# Shaping a nanobody against a bacterial cupin

A tryptophan, with its broad aromatic ring, stands out among the charged residues on the strands of our target, a cupin from Alcaligenaceae. The binder is a nanobody with three variable loops, CDR1 to CDR3.

Target sequence: MTIQKFAQLEVPGLLGEKEVHPGSLGDVKAETRSLDVTIANRPGCETGFWECTPGSFPRTIKSGEIMHILAGAGSFQPEDGDKVNFAAGDTLFFPADTRGLWEIRETVRKLYVMV

Starting nanobody: QVQLQESGGGLVQPGGSLTLSCAASGYEYGPDIMGWFRQAPGKENEGVAAILRKPPFQTYADSVKGRFTISRDNAKDTVYLRMNSLKPEDTAIYYCASFEDTRHGGDKFLYWGQGTQVTVSS

Modelled complex:
């Protein structure tokens, strides 16, 4: 059992290959990269790093999510409720069954934990 | 598990109309996006129209704007493509598609139907 450390400057080099987000709305196609982090003896824990270039797309957060924004800026417009703007340094806590639209204005990188 | 079932294809004369439908099953909340792609013989697959669950924003390929209308019934998880003023170049296999992004880490779920043939000829 070892503690895993990810220095923030090293994370972009560890992200996987860029993929077009198939839910991208309009002419701008958001592209995503991710790095899943496996925590020993916690196979159900979904956590890691995610990066997304500008664009808009829907998101359904079934189980809930904690995310900390490491870089970039954008917003989330829930189907029910007020738009939430965010930027680097912000932490967002999404309840289960949240649905809405991501709008990424500046390439976002985040730490996420699905709860 | 998610399944998509298409219907409504067929043979139609130029200038005619046809409505395709596609029912999705296996979703708890319904898919975020439903839409249509088509593939004509010897051509690459192209997006035709798509519609968001809520609000029901619609997008269309330039080649079909003003002629095709996409709509959905969220209670039935069913999408419709009303095709008017059909042209021979609309001849293709039309595929229903649905999309849901529920998890990070590459868990983006895009599902496809089996396709339905639309033939526009005299």
């Amino acid at each position: 059992m070892t503690i895993q450390k990810f220095a923030q400057l090293e994370v972009p080099g560890l992200l996987g290959e860029k993929e077009v987000h198939p839910g991208s709305l309009g002419d701008v196609k958001a592209e995503t990269r991710s790095l899943d982090v496996t925590i020993a003896n916690r196979p159900g824990c979904e956590t890691g790093f995610w990066e997304c270039t500008p664009g808009s797309f829907p998101r359904t957060i079934k189980s809930g999510e904690i995310m900390h924004i490491l870089a970039g800026a954008g917003s989330f417009q829930p189907e029910d409720g007020d738009k939430v703007n965010f930027a680097a340094g912000d932490t967002l806590f999404f309840p289960a069954d949240t649905r809405g639209l991501w709008e990424i204005r500046e390439t976002v990188r985040k730490l996420y934990v699905m709860v | 598990q998610v399944q998509l079932q298409e219907s409504g294809g067929g043979l139609v004369q130029p200038g005619g109309s046809l409505t395709l439908s596609c029912a999705a099953s296996g979703y708890e909340y319904g898919p975020d996006i439903m839409g249509w792609f088509r593939q004509a013989p010897g051509k690459e697959n192209e997006g035709v129209a798509a519609i968001l669950r809520k609000p029901p924003f619609q997008t269309y390929a330039d080649s079909v704007k003003g002629r095709f209308t996409i709509s959905r019934d969220n209670a039935k998880d069913t999408v419709y493509l009303r095709m008017n003023s059909l042209k021979p170049e609309d001849t293709a296999i039309y595929y229903c598609a649905s999309f849901e992004d529920t998890r990070h880490g590459g868990d983006k779920f895009l599902y496809w139907g089996q396709g339905t043939q639309v033939t526009v000829s005299s």

Every structure and outcome here is computed, and none has been confirmed by experiment. Numbering runs sequentially along each chain and follows no antibody scheme. Mutations are always in the binder, and each design is made from, and compared with, the best one so far, called the working design.

## CDR2 and CDR3 on the target's strands

Design 1 combines Tyr29Ser in CDR1 with Leu52Phe in CDR2. Tyr29 has no lasting contact, and Leu52 only grazes target Pro58. The thing to know about this pair is that it is predicted to strengthen the interaction. Phe52 lies against target Pro58, Arg59, Arg99 and Gly100, while Ser29 makes no steady contact. The ring is the likelier contributor, though neither mutation is tested alone. Both are carried forward.

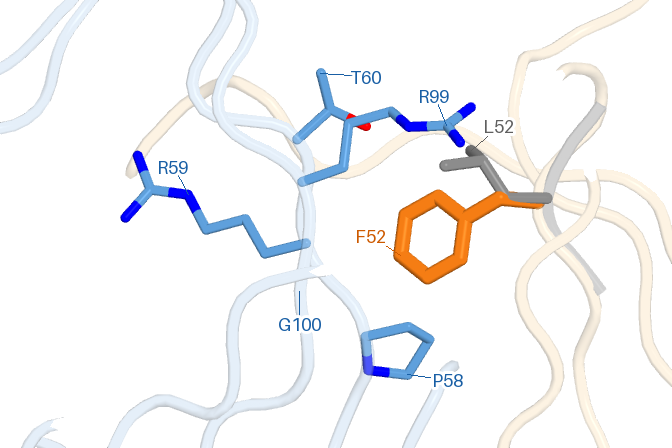
Leu52Phe, with the old binder laid onto the new pose, shows the old side chain in gray, the new in orange, and target Pro58, Arg59, Arg99 and Gly100 in blue. In every panel, a dashed line is a polar contact in that particular model; the text counts only contacts that most of the models share.

Design 2 makes His104Gly in CDR3. The histidine rests against target Trp50, Lys110, Tyr112 and Met114 and hydrogen-bonds to Glu65 and Lys110. The mutant should bind less avidly than the working design. Gly104 offers only a backbone hydrogen bond to target Trp50, so the loss probably comes from vacating this patch with nothing to take over.

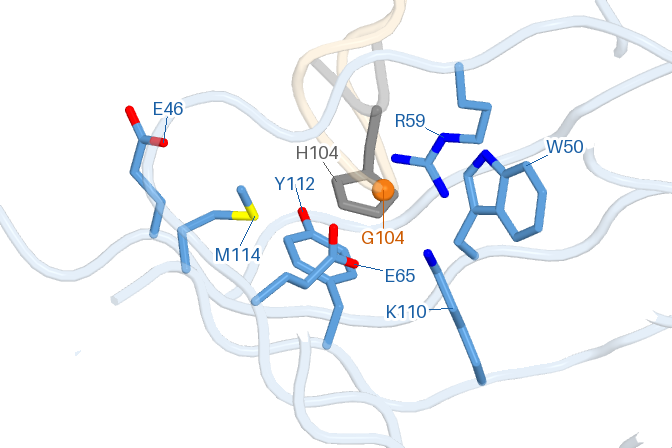
His104Gly is shown with target Trp50, Glu65, Lys110, Tyr112 and Met114.

Design 3, Phe52Glu, replaces the ring lying on target Pro58, Arg59, Arg99 and Gly100. Affinity will probably fall steeply. Glu52 hydrogen-bonds to target Thr60 but pairs with neither arginine. An arginine also offers a hydrocarbon stem and a flat end group, and here packing against such surfaces seems to matter more than an opposite charge.

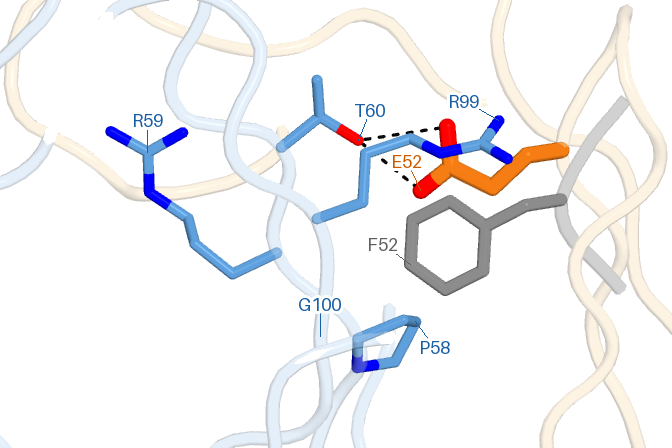
Phe52Glu is shown with target Pro58, Arg59, Thr60, Arg99 and Gly100.

Design 4 changes CDR3 with Thr102Leu, His104Gly and Lys108Pro. Thr102 touches target Thr60 and Lys62, His104 the target's Trp50 patch, and Lys108 target Pro22. The variant is predicted to perform worse than the working design. Pro108 meets target His21 and Pro22, but Leu102 has no steady partner and Gly104 only brushes the surface. The lost contacts plausibly outweigh the gain.

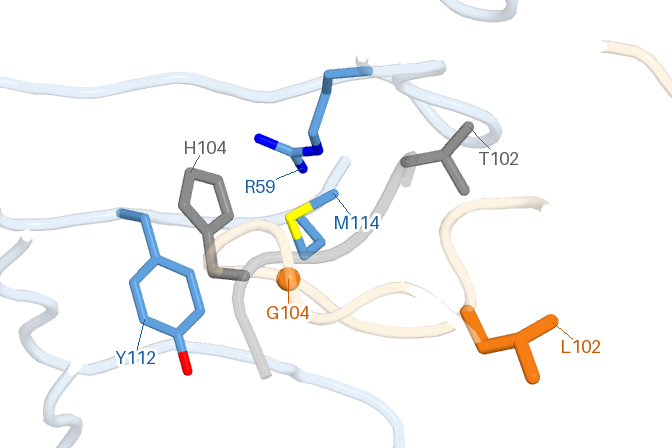
His104Gly and Thr102Leu appear near target Arg59, Tyr112 and Met114, with the old binder laid onto the new pose.

## Around target Pro58 and Glu19

Design 5 makes Ile33Leu in CDR1, where isoleucine sits against target Pro58. Judged against the working design, it confers essentially no change in predicted binding. Leucine touches the same proline, which suggests that either aliphatic shape serves, although a few neighboring contacts lapse. Ile33 stays.

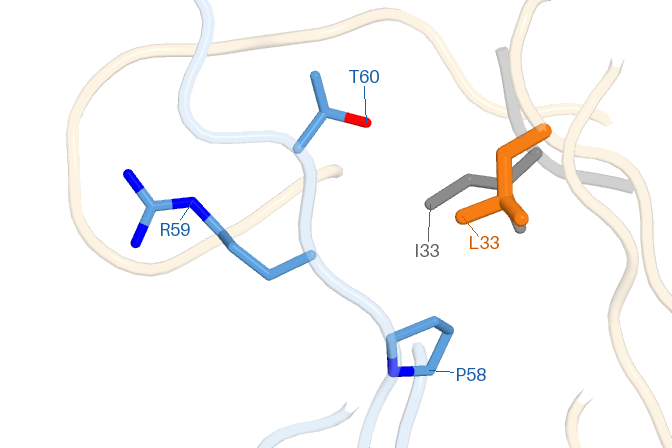
Ile33Leu is shown with target Pro58, Arg59 and Thr60.

Design 6 makes Gly106Ser in CDR3, where glycine just reaches target Glu19. This mutation is expected to leave the interaction much as it is. Ser106 finds no lasting partner, consistent with a peripheral position, and is not adopted.

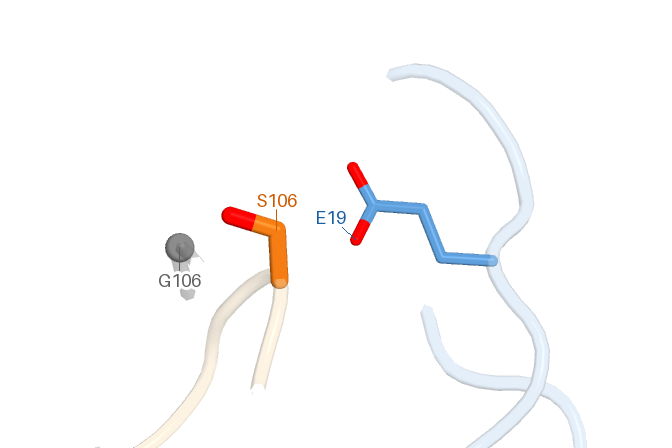
Gly106Ser is shown with target Glu19.

Design 7 spans all three loops with Ile33Arg, Phe52Ser, Phe57Gln and Phe99Ile. Binder Ile33, Phe52 and Phe99 converge on target Pro58, and Phe57 covers target Glu79 and Gly100. The mutant should bind far less avidly than the working design. No reliable pose emerges, so new contacts cannot be read, but removing so much nonpolar packing at once is a plausible cause.

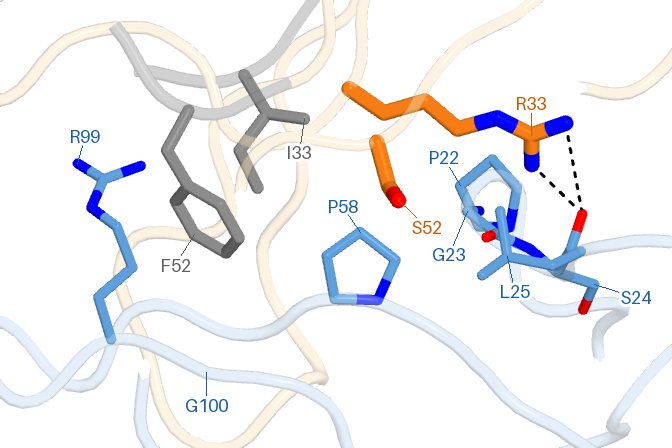
Ile33Arg and Phe52Ser are shown with target Gly23, Pro58, Arg99 and Gly100.

## The patches at target Glu79, Arg99 and Trp50

Design 8 combines Ala50Phe and Phe57His in CDR2 with Asp101Leu and His104Trp in CDR3. Binder Ala50 skims target Leu25 and Pro58, Phe57 covers target Glu79 and Gly100, Asp101 hydrogen-bonds to target His21, and His104 occupies the Trp50 patch. With these mutations, affinity will probably decrease. Phe50 gains packing, but His57 keeps only target Glu79, and Leu101 and Trp104 lack their predecessors' hydrogen bonds. Added bulk apparently fails to make up for these losses.

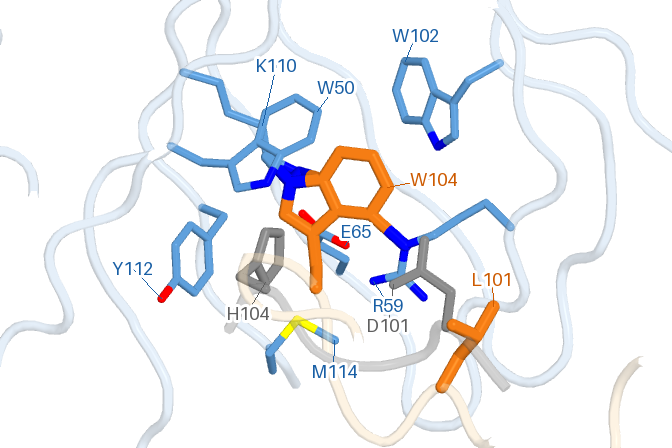
His104Trp and Asp101Leu are shown with target Trp50, Arg59, Glu65, Lys110 and Tyr112.

Design 9 brings Pro55Ser and Phe57Trp to CDR2 and Gly105Gln to CDR3. Pro55 touches target Glu79 and Arg99, Phe57 covers target Glu79 and Gly100, and Gly105 grazes target Ser34. The variant is predicted to perform better than the working design. Trp57 spreads across target Gln77, Glu79, Gly100 and Leu101, while Ser55 hydrogen-bonds to target Glu79 and Gln105 to target Asp36. The wider ring and the new bonds may all contribute, and all three mutations are kept.

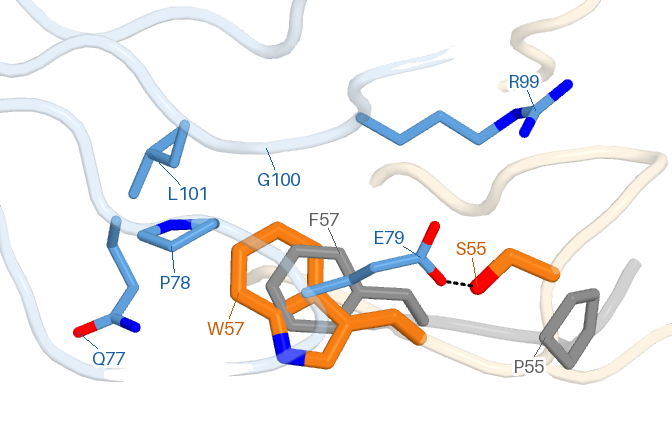
Phe57Trp and Pro55Ser are shown with target Gln77, Glu79, Arg99, Gly100 and Leu101.

Design 10 pairs Lys54Ile in CDR2 with Asp107Leu in CDR3. Lys54 lies against the like-charged target Arg99, and Asp107 has no steady contact. Judged against the working design, the pair confers diminished binding in the prediction. Ile54 still touches Arg99 and Leu107 reaches target His21 and Pro58, but binder Asp32 loses its salt bridge to target Arg99, and framework Gly47 its backbone bond to target Ser24. These losses elsewhere may outweigh the local gains.

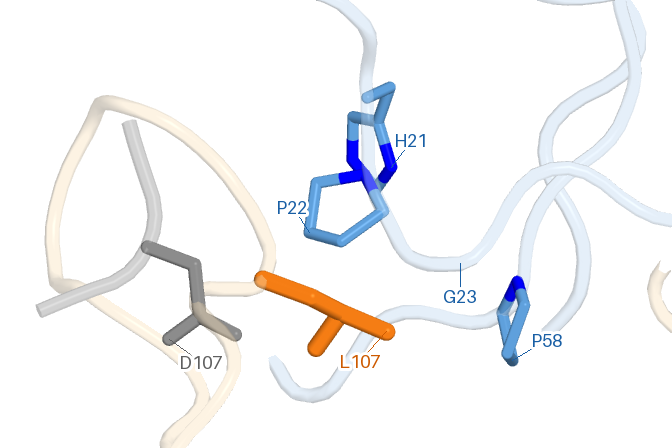
Asp107Leu appears near target His21, Pro22, Gly23 and Pro58, with the old binder laid onto the new pose.

Design 11 joins Phe52Leu to Glu100Arg, Gly106Leu and Leu110Pro in CDR3. Phe52 rests on target Arg59, Arg99 and Gly100, Glu100 brushes target Lys62, Gly106 has no steady partner, and Leu110 touches target Pro22. The thing to know is that this set weakens the modelled interaction. Leu106 gains target His21 and Pro22, and Pro110 keeps Pro22, but Leu52 retains only Arg99, and Arg100 brings positive charge near Lys62. Lost packing and repulsion could both matter.

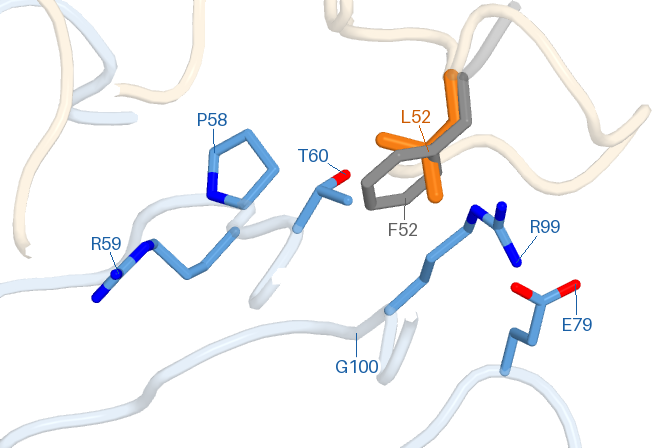
Phe52Leu is shown with target Pro58, Arg59, Arg99 and Gly100.

Design 12 makes Lys54Ser, Ser55Thr and His104Gly. Lys54 adjoins target Arg99, Ser55 bonds to target Glu79, and His104 engages target Trp50, Glu65, Lys110 and Tyr112. The mutant should bind less avidly than the working design. Ser54 and Thr55 hydrogen-bond to target Arg99 and Glu79 respectively, but Gly104 makes only glancing contact. As in design 2, the vacated patch is the likely cost.

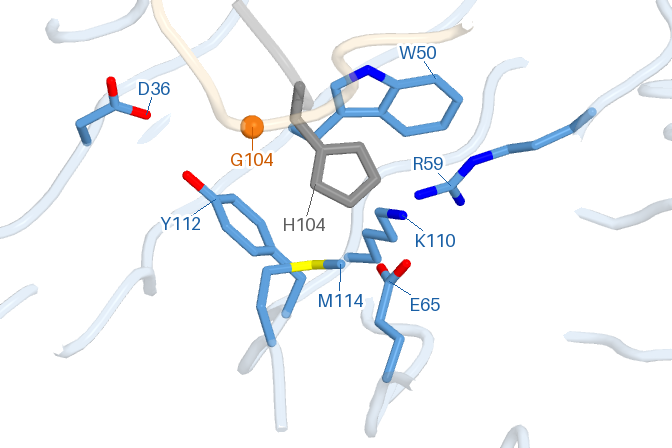
His104Gly is shown with target Asp36, Trp50, Glu65, Lys110 and Tyr112.

Design 13 combines Phe52Leu, Glu100Asp and Asp101Glu. Phe52 lies on target Arg59, Arg99 and Gly100, Glu100 brushes target Lys62, and Asp101 bonds to target His21 and Arg59. Affinity will probably drop sharply. Asp100 and Glu101 form salt bridges to target Lys62 and Arg59 respectively, yet Leu52 again holds only Arg99, and binder Asp32 and Gly47 lose bonds. The missing ring is a suspect, though the contacts do not explain the size of the drop.

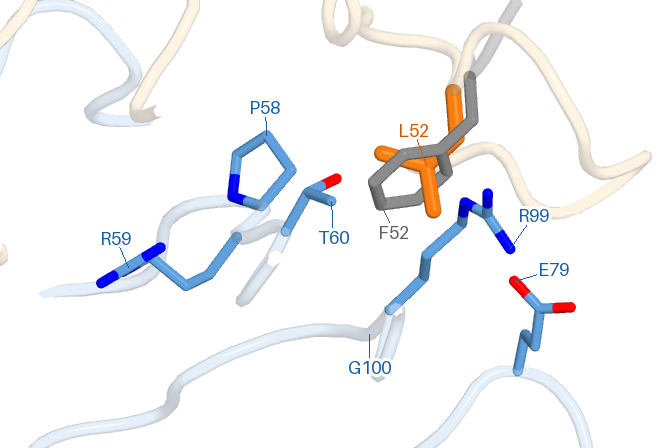
Phe52Leu is shown with target Arg59, Thr60, Arg99 and Gly100.

Design 14 alters CDR2 with Phe52Leu, Lys54Trp and Trp57Lys. Phe52 and Lys54 share target Arg99, while Trp57 covers target Gln77, Glu79, Gly100 and Leu101. The variant is predicted to perform far worse than the working design. Its placement is too uncertain to give contacts, but losing the rings at both 52 and 57 may leave the loop unanchored.

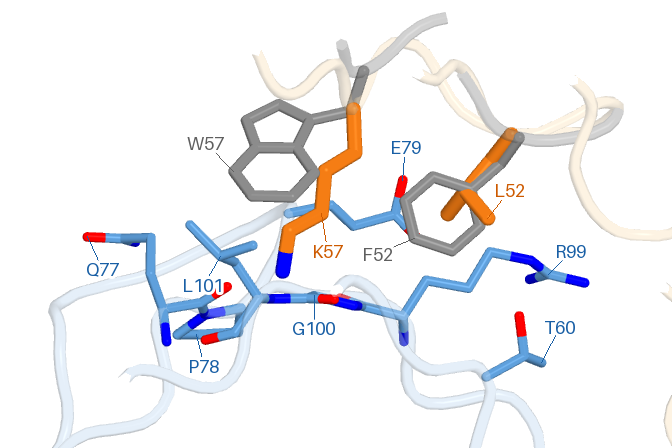
Trp57Lys and Phe52Leu appear near target Gln77, Glu79, Arg99 and Leu101, with the variant laid onto the earlier design's pose.

## CDR3 and its neighbors, from target His21 to Thr60

Design 15 combines Pro56Gly in CDR2 with His104Gly, Asp107Leu and Lys108Pro. Of the old residues, only His104 has steady contacts, with target Trp50, Glu65, Lys110 and Tyr112. Judged against the working design, the set confers improved predicted binding, and all four mutations are carried forward.

The pose shifts. Gly56 has no steady contact, the Gly104 backbone bonds to target Glu46 and Arg59, and Leu107 and Pro108 settle on target His21 and Pro22. Binder Gln105 now touches target Trp50 and bonds to Glu65, taking over part of the histidine's role. That handover and the new packing may explain why three mutations from lower-ranked designs fare differently together.

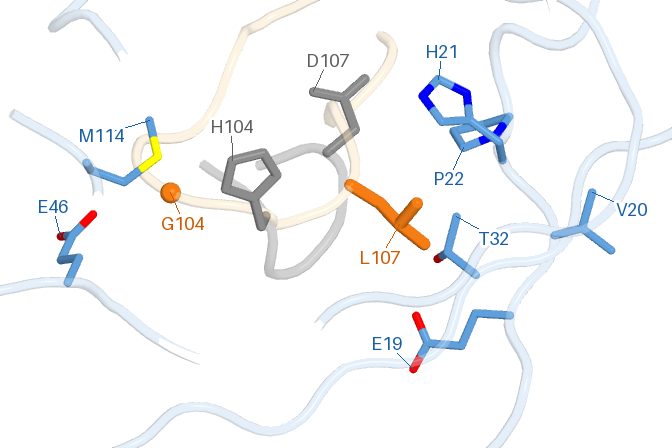
His104Gly and Asp107Leu appear near target Glu19, His21, Pro22, Thr32 and Glu46, with the old binder laid onto the new pose.

Design 16 makes Ile33Asp and Gly104Leu. Ile33 lies against target Pro58 and Arg59, and Gly104 bonds through its backbone to target Glu46 and Arg59. This pair is expected to weaken the interaction greatly. Asp33 trades packing for a hydrogen bond to target Thr60, Leu104 merely leans on target Glu46, and binder Gln105 leaves target Trp50. Either a charge in a nonpolar spot or crowding in CDR3 could be responsible.

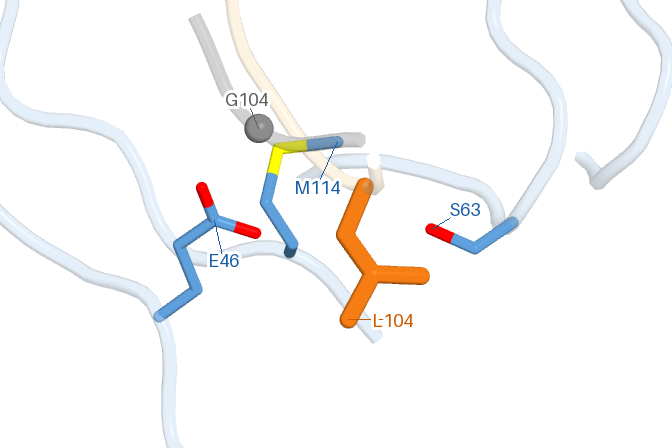
Gly104Leu is shown with target Glu46, Ser63 and Met114.

Design 17 pairs Ser55Trp with Leu107Ile. Ser55 hydrogen-bonds to target Glu79, and Leu107 contacts target Glu19, His21, Pro22 and Thr32. The mutant should bind far less avidly than the working design. Trp55 touches target Glu79 and Arg99 without that bond, Ile107 loses His21 and Thr32, and binder Gly47 loses its bond to target Ser24. Bulk at 55 or branching near the backbone at 107 may spoil the fit.

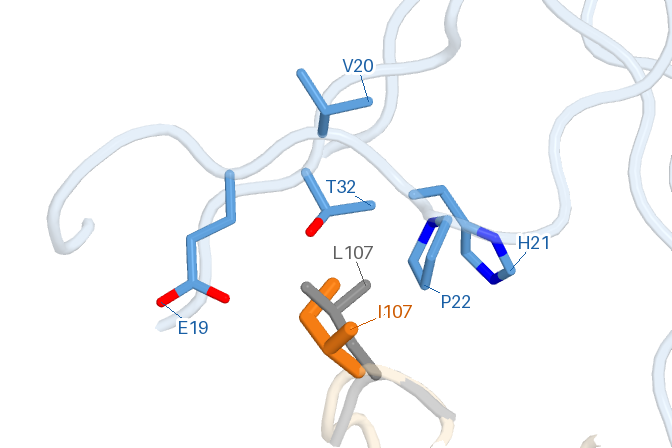
Leu107Ile is shown with target Glu19, His21, Pro22 and Thr32.

Design 18 makes Ser55Val, Trp57Glu and, in CDR3, Arg103Pro. Ser55 bonds to target Glu79, Trp57 covers the surrounding patch, and Arg103 forms a salt bridge with target Glu46. Affinity will probably decrease. Val55 and Pro103 scarcely reach those partners, and Glu57 touches only target Gln77. Each position gives something up, so the cost may be shared.

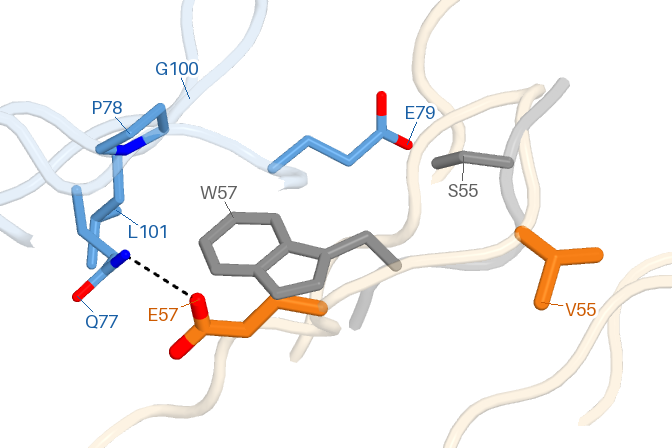
Trp57Glu and Ser55Val are shown with target Gln77, Glu79, Gly100 and Leu101.

Design 19 makes Asp101Glu alone, where the aspartate now rests against target Lys62. The variant is predicted to perform better than the working design, and it is kept. Glu101 lies against target Thr60 and hydrogen-bonds to both its side chain and its backbone. The extra methylene probably supplies the reach in this pose. In design 13, the earlier pose or the accompanying mutations may have hidden any benefit.

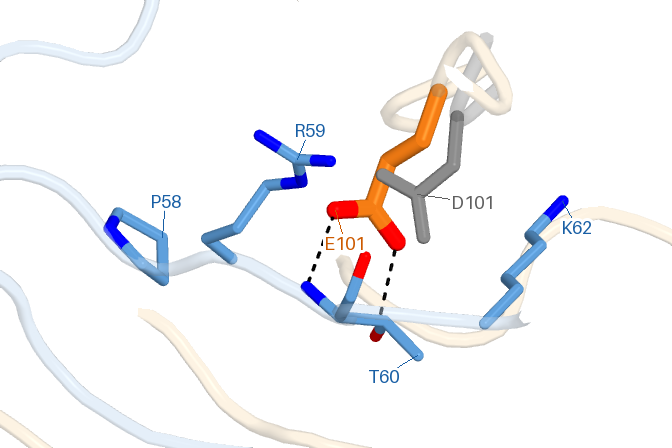
Asp101Glu is shown with target Pro58, Arg59, Thr60 and Lys62.

## The whole interface

Design 19 is the best overall, with a confidently modelled interface and far better predicted binding than the start. It carries Tyr29Ser, Leu52Phe, Pro55Ser, Pro56Gly, Phe57Trp, Asp101Glu, His104Gly, Gly105Gln, Asp107Leu and Lys108Pro.

Final nanobody: QVQLQESGGGLVQPGGSLTLSCAASGYESGPDIMGWFRQAPGKENEGVAAIFRKSGWQTYADSVKGRFTISRDNAKDTVYLRMNSLKPEDTAIYYCASFEETRGQGLPFLYWGQGTQVTVSS

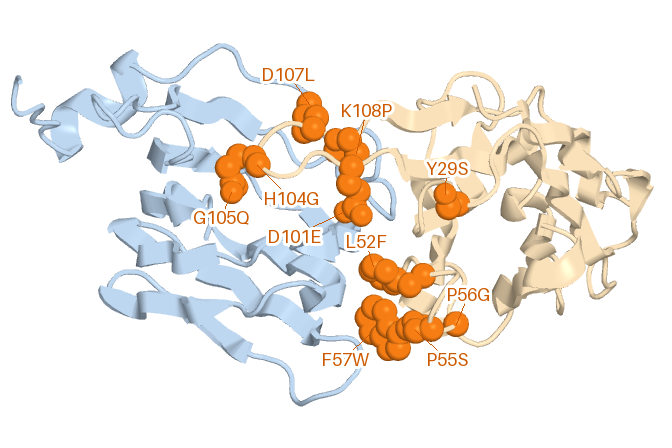
The final complex shows the target in pale blue, the binder in pale orange, and side chains that differ from the start as orange spheres.

The predictions favor two aromatic anchors in CDR2: phenylalanine at 52 against target Pro58, Arg59, Arg99 and Gly100, and tryptophan at 57 across target Gln77, Glu79, Gly100 and Leu101. Beside them they favor serine at 55 for target Glu79 and an aliphatic side chain at 33 for target Pro58. The framework takes part too, with Gly47 pairing backbone to backbone with target Ser24 and Gly26.

In CDR3, they favor glutamate at 101 for target Thr60, arginine at 103 for target Glu46, and leucine at 107 with proline at 108 for target His21 and Pro22. The target's Trp50 patch appears to want a side chain that both packs and hydrogen-bonds to Glu65 and Lys110, supplied by binder His104 or by Gln105 following a glycine at 104.

The predictions argue against removing either aromatic anchor, leaving the Trp50 patch empty, or trading packing at binder positions 33 and 52 for charge. Most of these preferences come from combined mutations, so they are best read as a set that suits this pose.